# Reading mutations in an antibody against a DUF4160 protein

The target is a bacterial DUF4160 domain-containing protein: MPKALLDFMGYTFYFYSEEGNEPVHVHVSKGKPSDNAAKFWIKRDSIELERRGNIPQKDLKRIQKYICANRADIIARWYEYFGL

Starting antibody Fv, with heavy and light chains each numbered sequentially: VH: QVQLVQSGAEVKKPGASVKVSCKAFGYTFTHHAIHWVRQAPGQGLEWVGWINPKNGRTNYAQKFQGRVTMTRDTSISTAYMELSRLRSDDTAVYYCARGERSYYFAMYFVYWGQGTMVTVSS VL: DIQMTQSPSSVSASVGDRVTIACRASQSVDSDLNWYQQRPGKAPQLLIYAASKLQSGVPSRFSGSGSGTDFTLTINSLQPEDFATYYCQQTLYMRPTFGGGTKLEIK

Structure prediction before any mutation:
Amino acid sequence: MPKALLDFMGYTFYFYSEEGNEPVHVHVSKGKPSDNAAKFWIKRDSIELERRGNIPQKDLKRIQKYICANRADIIARWYEYFGL
Amino acid sequence: QVQLVQSGAEVKKPGASVKVSCKAFGYTFTHHAIHWVRQAPGQGLEWVGWINPKNGRTNYAQKFQGRVTMTRDTSISTAYMELSRLRSDDTAVYYCARGERSYYFAMYFVYWGQGTMVTVSS
Amino acid sequence: DIQMTQSPSSVSASVGDRVTIACRASQSVDSDLNWYQQRPGKAPQLLIYAASKLQSGVPSRFSGSGSGTDFTLTINSLQPEDFATYYCQQTLYMRPTFGGGTKLEIK
């Protein structure tokens, strides 16, 4: 699983390598990647939570701020991995 | 100044393969994806796939999985699309198009080749 | 793959008219929607990107609007050179897909 961002607050931020036809998104798991990971859509000017997965509500706002601040880097790494 | 020049028209029989070329001029070939889009006579545009010339990665429309192969030769700034097991409904003009360099714009087609007519008939 | 449906399939209009063309996506494509113009025998040309932004060199009589699943291309004060076929294209998903086209004909 390629990393989308550096670890933050004990969470890993990653892509699945078989994402063939979905919009840009990132999986977030506390600790190692898991089936209960969170999923965020990464849009041009925002992020959208698809599912919270194993992120406790108390951590969610800070995780979202971290992703939002690094939106451009996630998008660049996505296109690098999946075809650009 | 940016230009994409495609190979000439092809006439093929059902069951054969065709390989269309697209030579790039006026920019750094490896910095832009090359897309292939076809258009049957009197019909609309149909996206076939793209290739990343830097690393050779591809993505194909579901319809063409298993029949299309996209390659490139970076030494001559040329992309190729090969379509196999041709049938009459593959008759179309095949365009190459350059994606724009920005990651958000990789699917935006400002520059197109002139098109290559591929006719499949018995 | 995402289905893009254009309506109408053709439209007749006169020079000076205001024309609207609709495009509907089978699921949300946010604002990642482009419009192309194609004249007979020519390759398509990009008109509008990101739903509403004009490509360089495109006359201001062209405008795009919409988000999610419903999008509109508007041509204000139709000119003779605008008689062509128009295609929408979604670019949110990694496999971009085109609408079926709308042919704009002179009345």

All structures and binding changes here are computed predictions, with no measurement to confirm them.

## Light R95T

Light R95, in CDR-L3, rests against target N21 and hydrogen-bonds to it through its own backbone. Does threonine improve or worsen binding?

Result: It worsens predicted binding. No reliable pose emerges, so the contacts cannot say why.

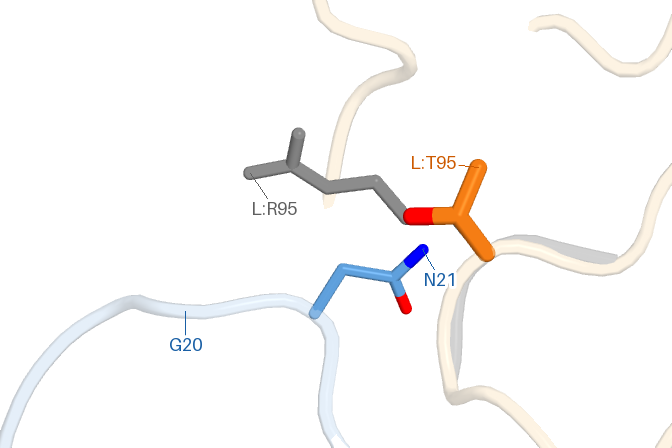
Light R95T near target G20 and N21, with the old side chain gray, the new orange and target residues blue. In every panel, a dashed line is a polar contact in that particular model; only those that persist from model to model count as bonds in the text.

## Heavy R57K

Heavy R57, in CDR-H2, touches target Y81 and hydrogen-bonds to its backbone. Is the lysine variant a weaker or stronger partner?

Result: Stronger, by prediction, and R57K is carried forward. Lysine still touches Y81, hydrogen-bonds to the target's S17 backbone and forms a salt bridge with E18. It may place its positive charge better against this acidic loop.

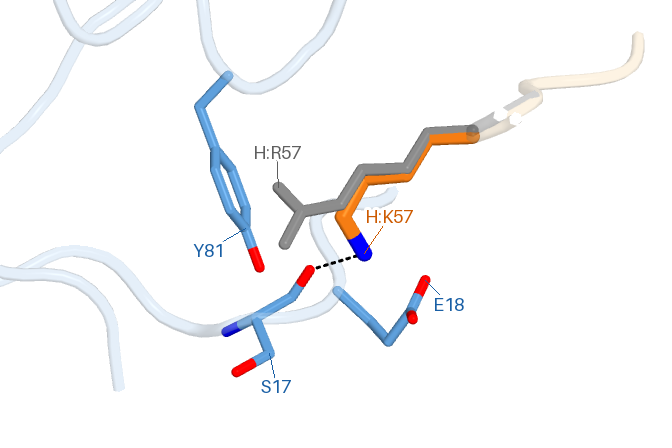
Heavy R57K with target S17, E18 and Y81, the old binder laid onto the new pose.

## Heavy N52I

Heavy N52, in CDR-H2, hydrogen-bonds to target E80's backbone and touches G83. With isoleucine, is binding tighter than in the best design so far?

Result: No; predicted binding is far weaker, with no dependable pose. Isoleucine's side chain cannot hydrogen-bond, which probably suits exposed target backbone poorly.

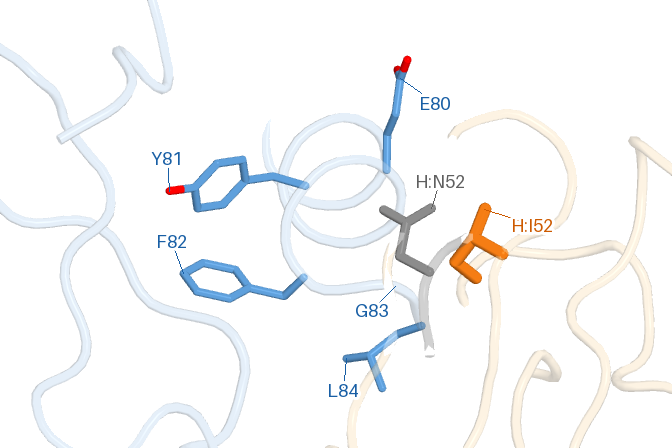
Heavy N52I beside target E80 through L84.

## Light R95L

Light R95 meets target N21 through packing and a backbone hydrogen bond. If you ordered the leucine variant, should you expect better or worse binding?

Result: Worse; modelled binding drops. Leucine keeps both contacts, but the pose shifts and heavy N52, K54 and N55 lose polar links to target E80 and Y81. Arginine may help set the antibody's orientation.

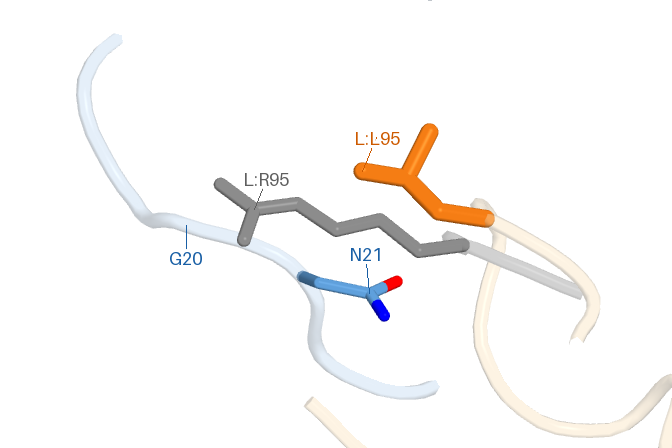
Light R95L near target G20 and N21.

## Light L92W

Light L92, in CDR-L3, lies against target P23. How does tryptophan look for binding?

Result: Poor; computed binding deteriorates. Tryptophan reaches target K43 as well as P23, but the antibody moves and loses those same links to E80 and Y81. The bulky ring may cost more across the interface than it gains locally.

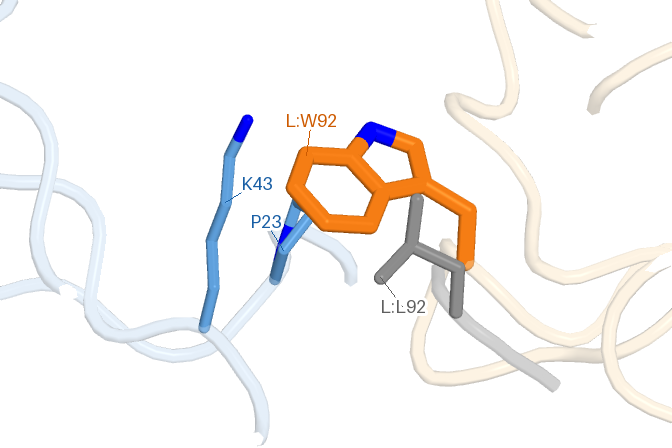
Light L92W with target P23 and K43.

## Heavy A33H

Heavy A33, in CDR-H1, only grazes target G83 and L84. Does the histidine variant outperform the best design so far?

Result: No; it is predicted to underperform badly. Its pose is uncertain, but the ring may simply have too little room.

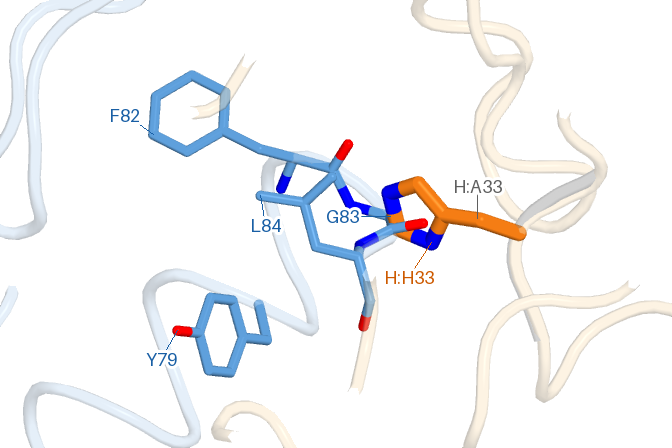
Heavy A33H laid onto the earlier design's pose, with target Y79, F82, G83 and L84.

## Heavy G99F

Heavy G99, in CDR-H3, makes no consistent target contact. Does phenylalanine improve or worsen binding?

Result: It improves predicted binding, and G99F is kept. The ring nestles against target Y79, G83 and L84, plausibly filling vacant space with a hydrophobic group. Heavy R101 also gains contact with target Y79, and heavy F105 with target A72 and I75.

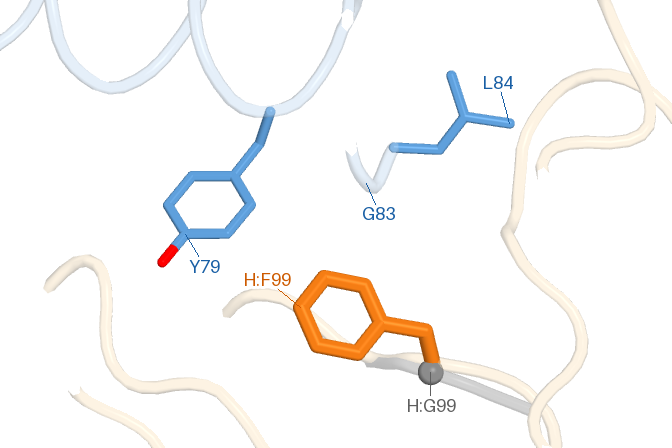
Heavy G99F with target Y79, G83 and L84.

## Heavy A33V

Heavy A33 still just brushes target G83 and L84. Does valine make a weaker or stronger partner?

Result: Weaker, the prediction suggests. Valine presses against L84, but heavy N52, N55 and K57 lose hydrogen bonds to the target backbone. Even modest bulk here seems to disturb neighboring CDR-H2.

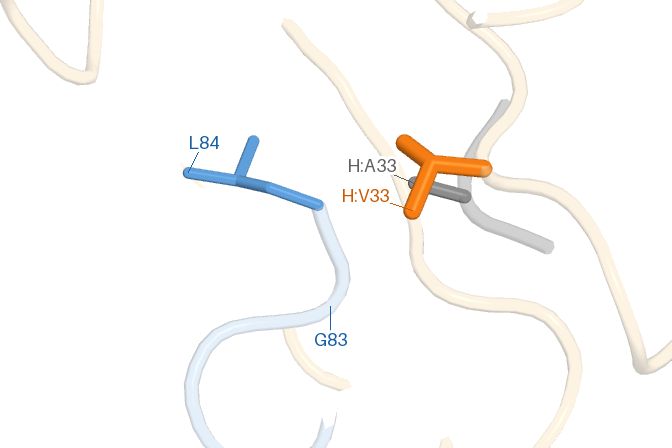
Heavy A33V beside target G83 and L84.

## Light Y93I

Light Y93, in CDR-L3, lies across target N21, E22 and P23. Does the isoleucine variant bind more tightly?

Result: No; computed binding is much weaker, and no convincing pose is found. A compact branched side chain probably cannot cover this loop as a flat ring does.

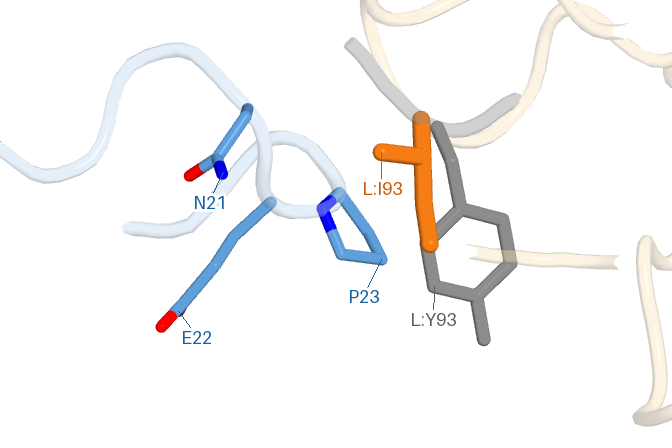
Light Y93I with target N21, E22 and P23.

## Heavy R101E

Heavy R101, in CDR-H3, leans on target Y79 and hydrogen-bonds to L84's backbone. Before ordering the glutamate variant, would you expect better or worse binding?

Result: Worse; predicted binding drops. Glutamate holds no lasting target contact. It cannot donate arginine's hydrogen bond, and the target chain's negatively charged end at L84 may repel it.

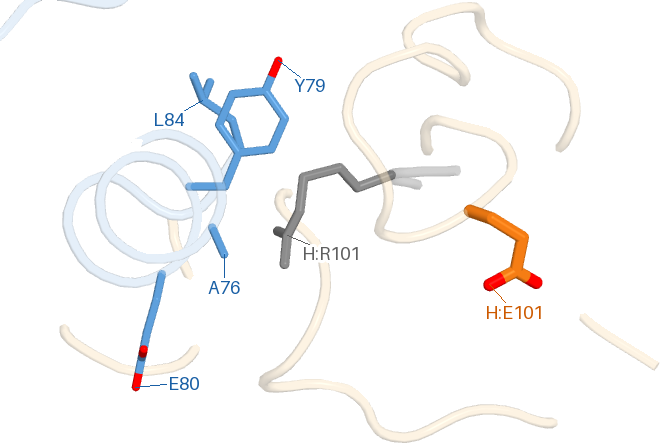
Heavy R101E with target A76, Y79, E80 and L84.

## Heavy F105I

Heavy F105, in CDR-H3, touches target R44 and the helix residues A72 and I75. How does isoleucine look here?

Result: Poor; modelled binding deteriorates. Only the I75 contact survives, suggesting that this position needs the ring's reach as well as its hydrophobicity.

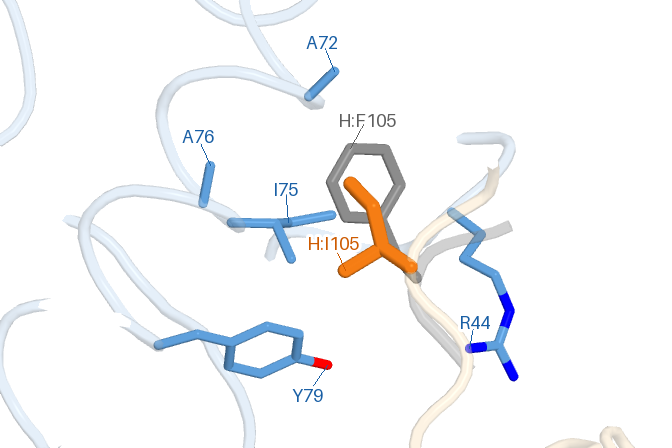
Heavy F105I with target R44, A72, I75, A76 and Y79.

## Heavy A33N

Heavy A33 sits at the edge of contact with target G83 and L84. Is it correct that asparagine outperforms it?

Result: Incorrect; predicted binding falls sharply, although asparagine touches G83 and hydrogen-bonds to the target backbone at F82 and G83. Those contacts do not explain the loss, but crowding would fit histidine, valine and asparagine alike.

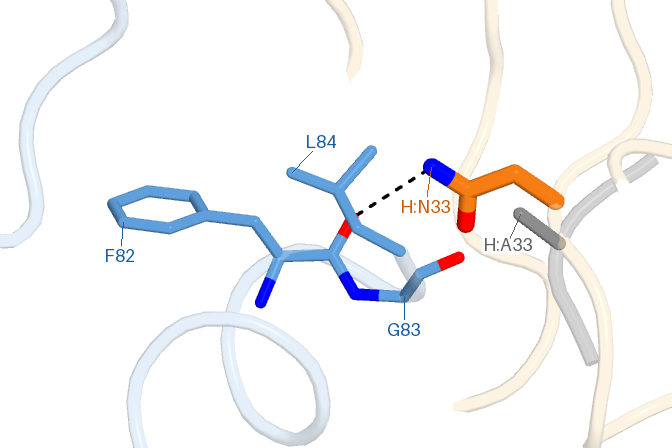
Heavy A33N beside target F82, G83 and L84.

## Light L92G

Light L92 rests on target P23. Does removing its side chain improve or worsen binding?

Result: It worsens computed binding. Glycine scarcely reaches P23, and heavy K57 loses its salt bridge with target E18. Since tryptophan also fares worse, a medium-sized side chain seems to fit best.

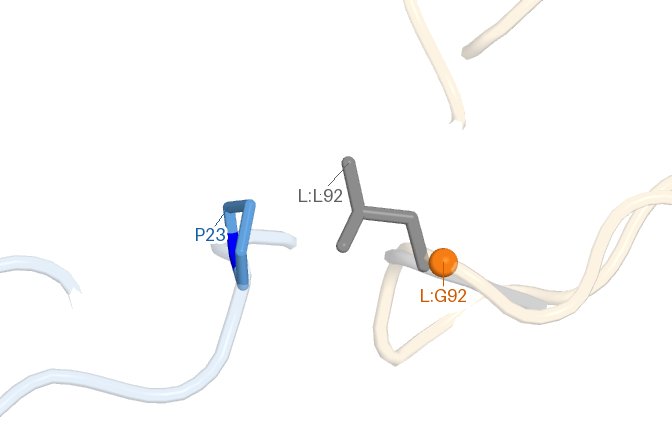
Light L92G beside target P23.

## Heavy M107Y/light K53R

Heavy M107, in CDR-H3, contacts target Y79, while light K53, in CDR-L2, has no regular target contact. Do tyrosine and arginine together make a weaker or stronger partner?

Result: Much stronger, by prediction, and both mutations are kept. Heavy Y107 still meets Y79, and light R53 stays out of steady contact. Heavy A33 gains a backbone-to-backbone hydrogen bond with target L84, which heavy R101 now also packs against. Pairing aromatic rings may help, but neither mutation is tested alone, so neither can take the credit.

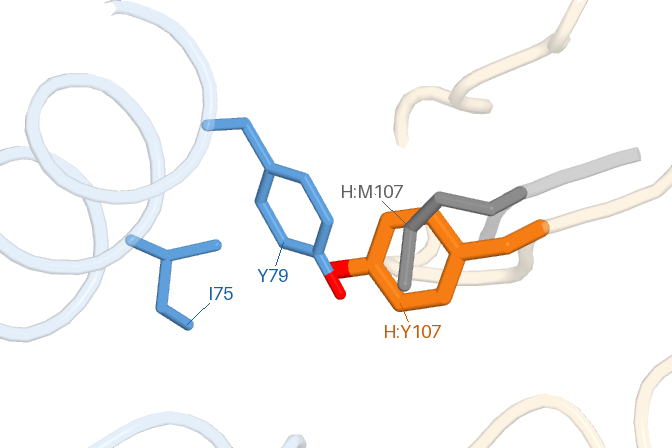
Heavy M107Y with target I75 and Y79.

## Heavy K57D

Heavy K57 hydrogen-bonds to target S17's backbone and touches Y81. Does the aspartate variant bind more tightly than the best design so far?

Result: No; predicted binding is far weaker. Aspartate loses both contacts, and the bond between heavy A33 and target L84 disappears. It is probably too short, and unfavorably charged near target E18.

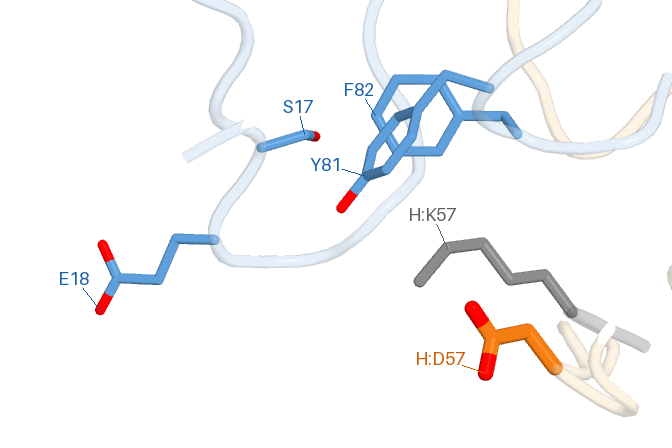
Heavy K57D with target S17, E18, Y81 and F82.

## Light R95T in the current design

Light R95 retains its packing and backbone hydrogen bond with target N21. If you ordered threonine in this background, would binding be better or worse?

Result: Far worse; modelled binding drops steeply. Threonine only skims N21 and the hydrogen bond is gone. As with leucine, the loss suggests that arginine's side chain helps position this loop.

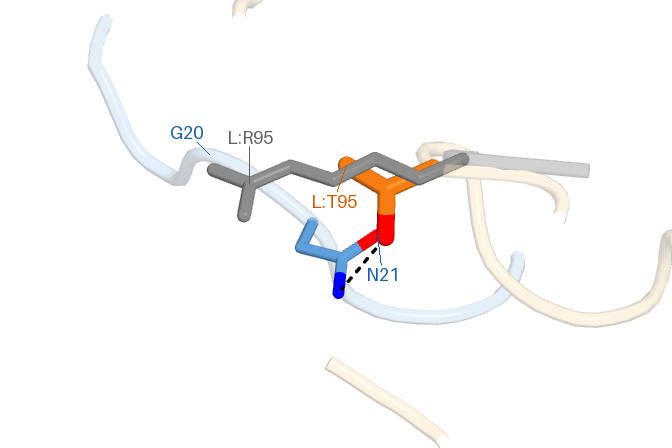
Light R95T beside target G20 and N21.

## Heavy Y104W/Y107W

In CDR-H3, heavy Y104's backbone hydrogen-bonds to target R44, and heavy Y107 sits against target Y79. How do two tryptophans look for binding?

Result: Very poor; predicted binding deteriorates greatly. Both contacts persist, and heavy W107 adds a hydrogen bond to Y79, but heavy P53 and R101 lose their packing against target L84. The larger rings may distort the fit, though their effects cannot be separated.

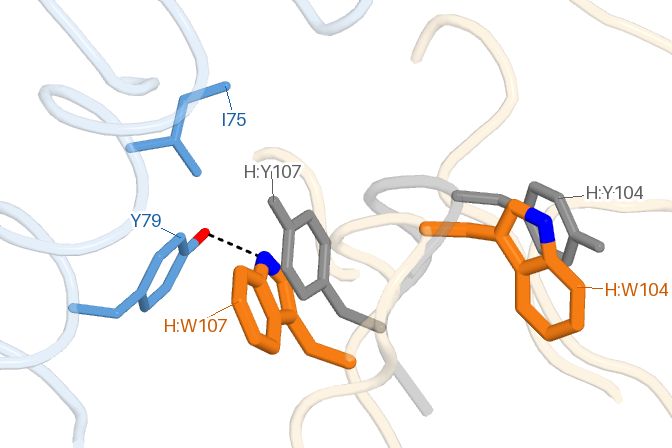
Heavy Y104W/Y107W with target I75 and Y79.

## The resulting design

The best design overall carries heavy R57K/G99F/M107Y and light K53R, and is predicted to bind far better than the start.

Its sequence: VH: QVQLVQSGAEVKKPGASVKVSCKAFGYTFTHHAIHWVRQAPGQGLEWVGWINPKNGKTNYAQKFQGRVTMTRDTSISTAYMELSRLRSDDTAVYYCARFERSYYFAYYFVYWGQGTMVTVSS VL: DIQMTQSPSSVSASVGDRVTIACRASQSVDSDLNWYQQRPGKAPQLLIYAASRLQSGVPSRFSGSGSGTDFTLTINSLQPEDFATYYCQQTLYMRPTFGGGTKLEIK

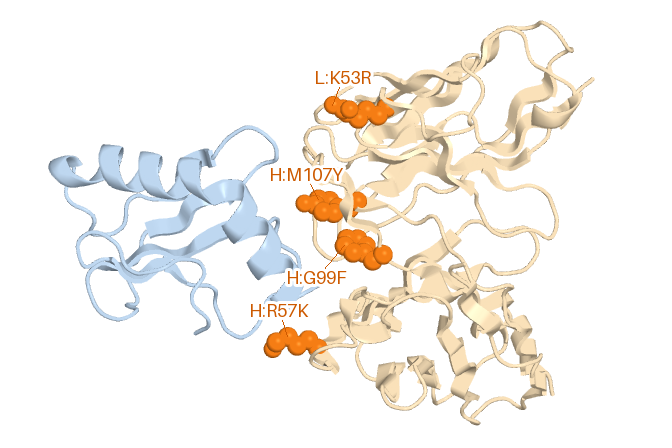
The whole final complex, target pale blue and binder pale orange, with side chains that differ from the start as orange spheres.

## What this target wants

Along the target's helical surface and tail, from A72 to L84, the predictions favor aromatic side chains in CDR-H3: phenylalanine at heavy 99 and 105, and tyrosine at heavy 107, whose gain is seen only alongside light K53R. Exposed target backbone appears to suit hydrogen-bond donors, namely heavy N52, K57 and R101.

On the target's N21 to P23 loop, they favor a medium hydrophobic residue at light 92, tyrosine at light 93 and arginine at light 95. Light D30 and D32 pair with target K43 and R44, and light M94 meets target W78 and Y79, though no variant tests these three.

The predictions disfavor enlarging heavy A33, placing acids at heavy 57 or 101, and introducing tryptophan at light 92 or at heavy 104 and 107 together. A new local contact often comes with losses elsewhere, so judge each mutation across the whole interface.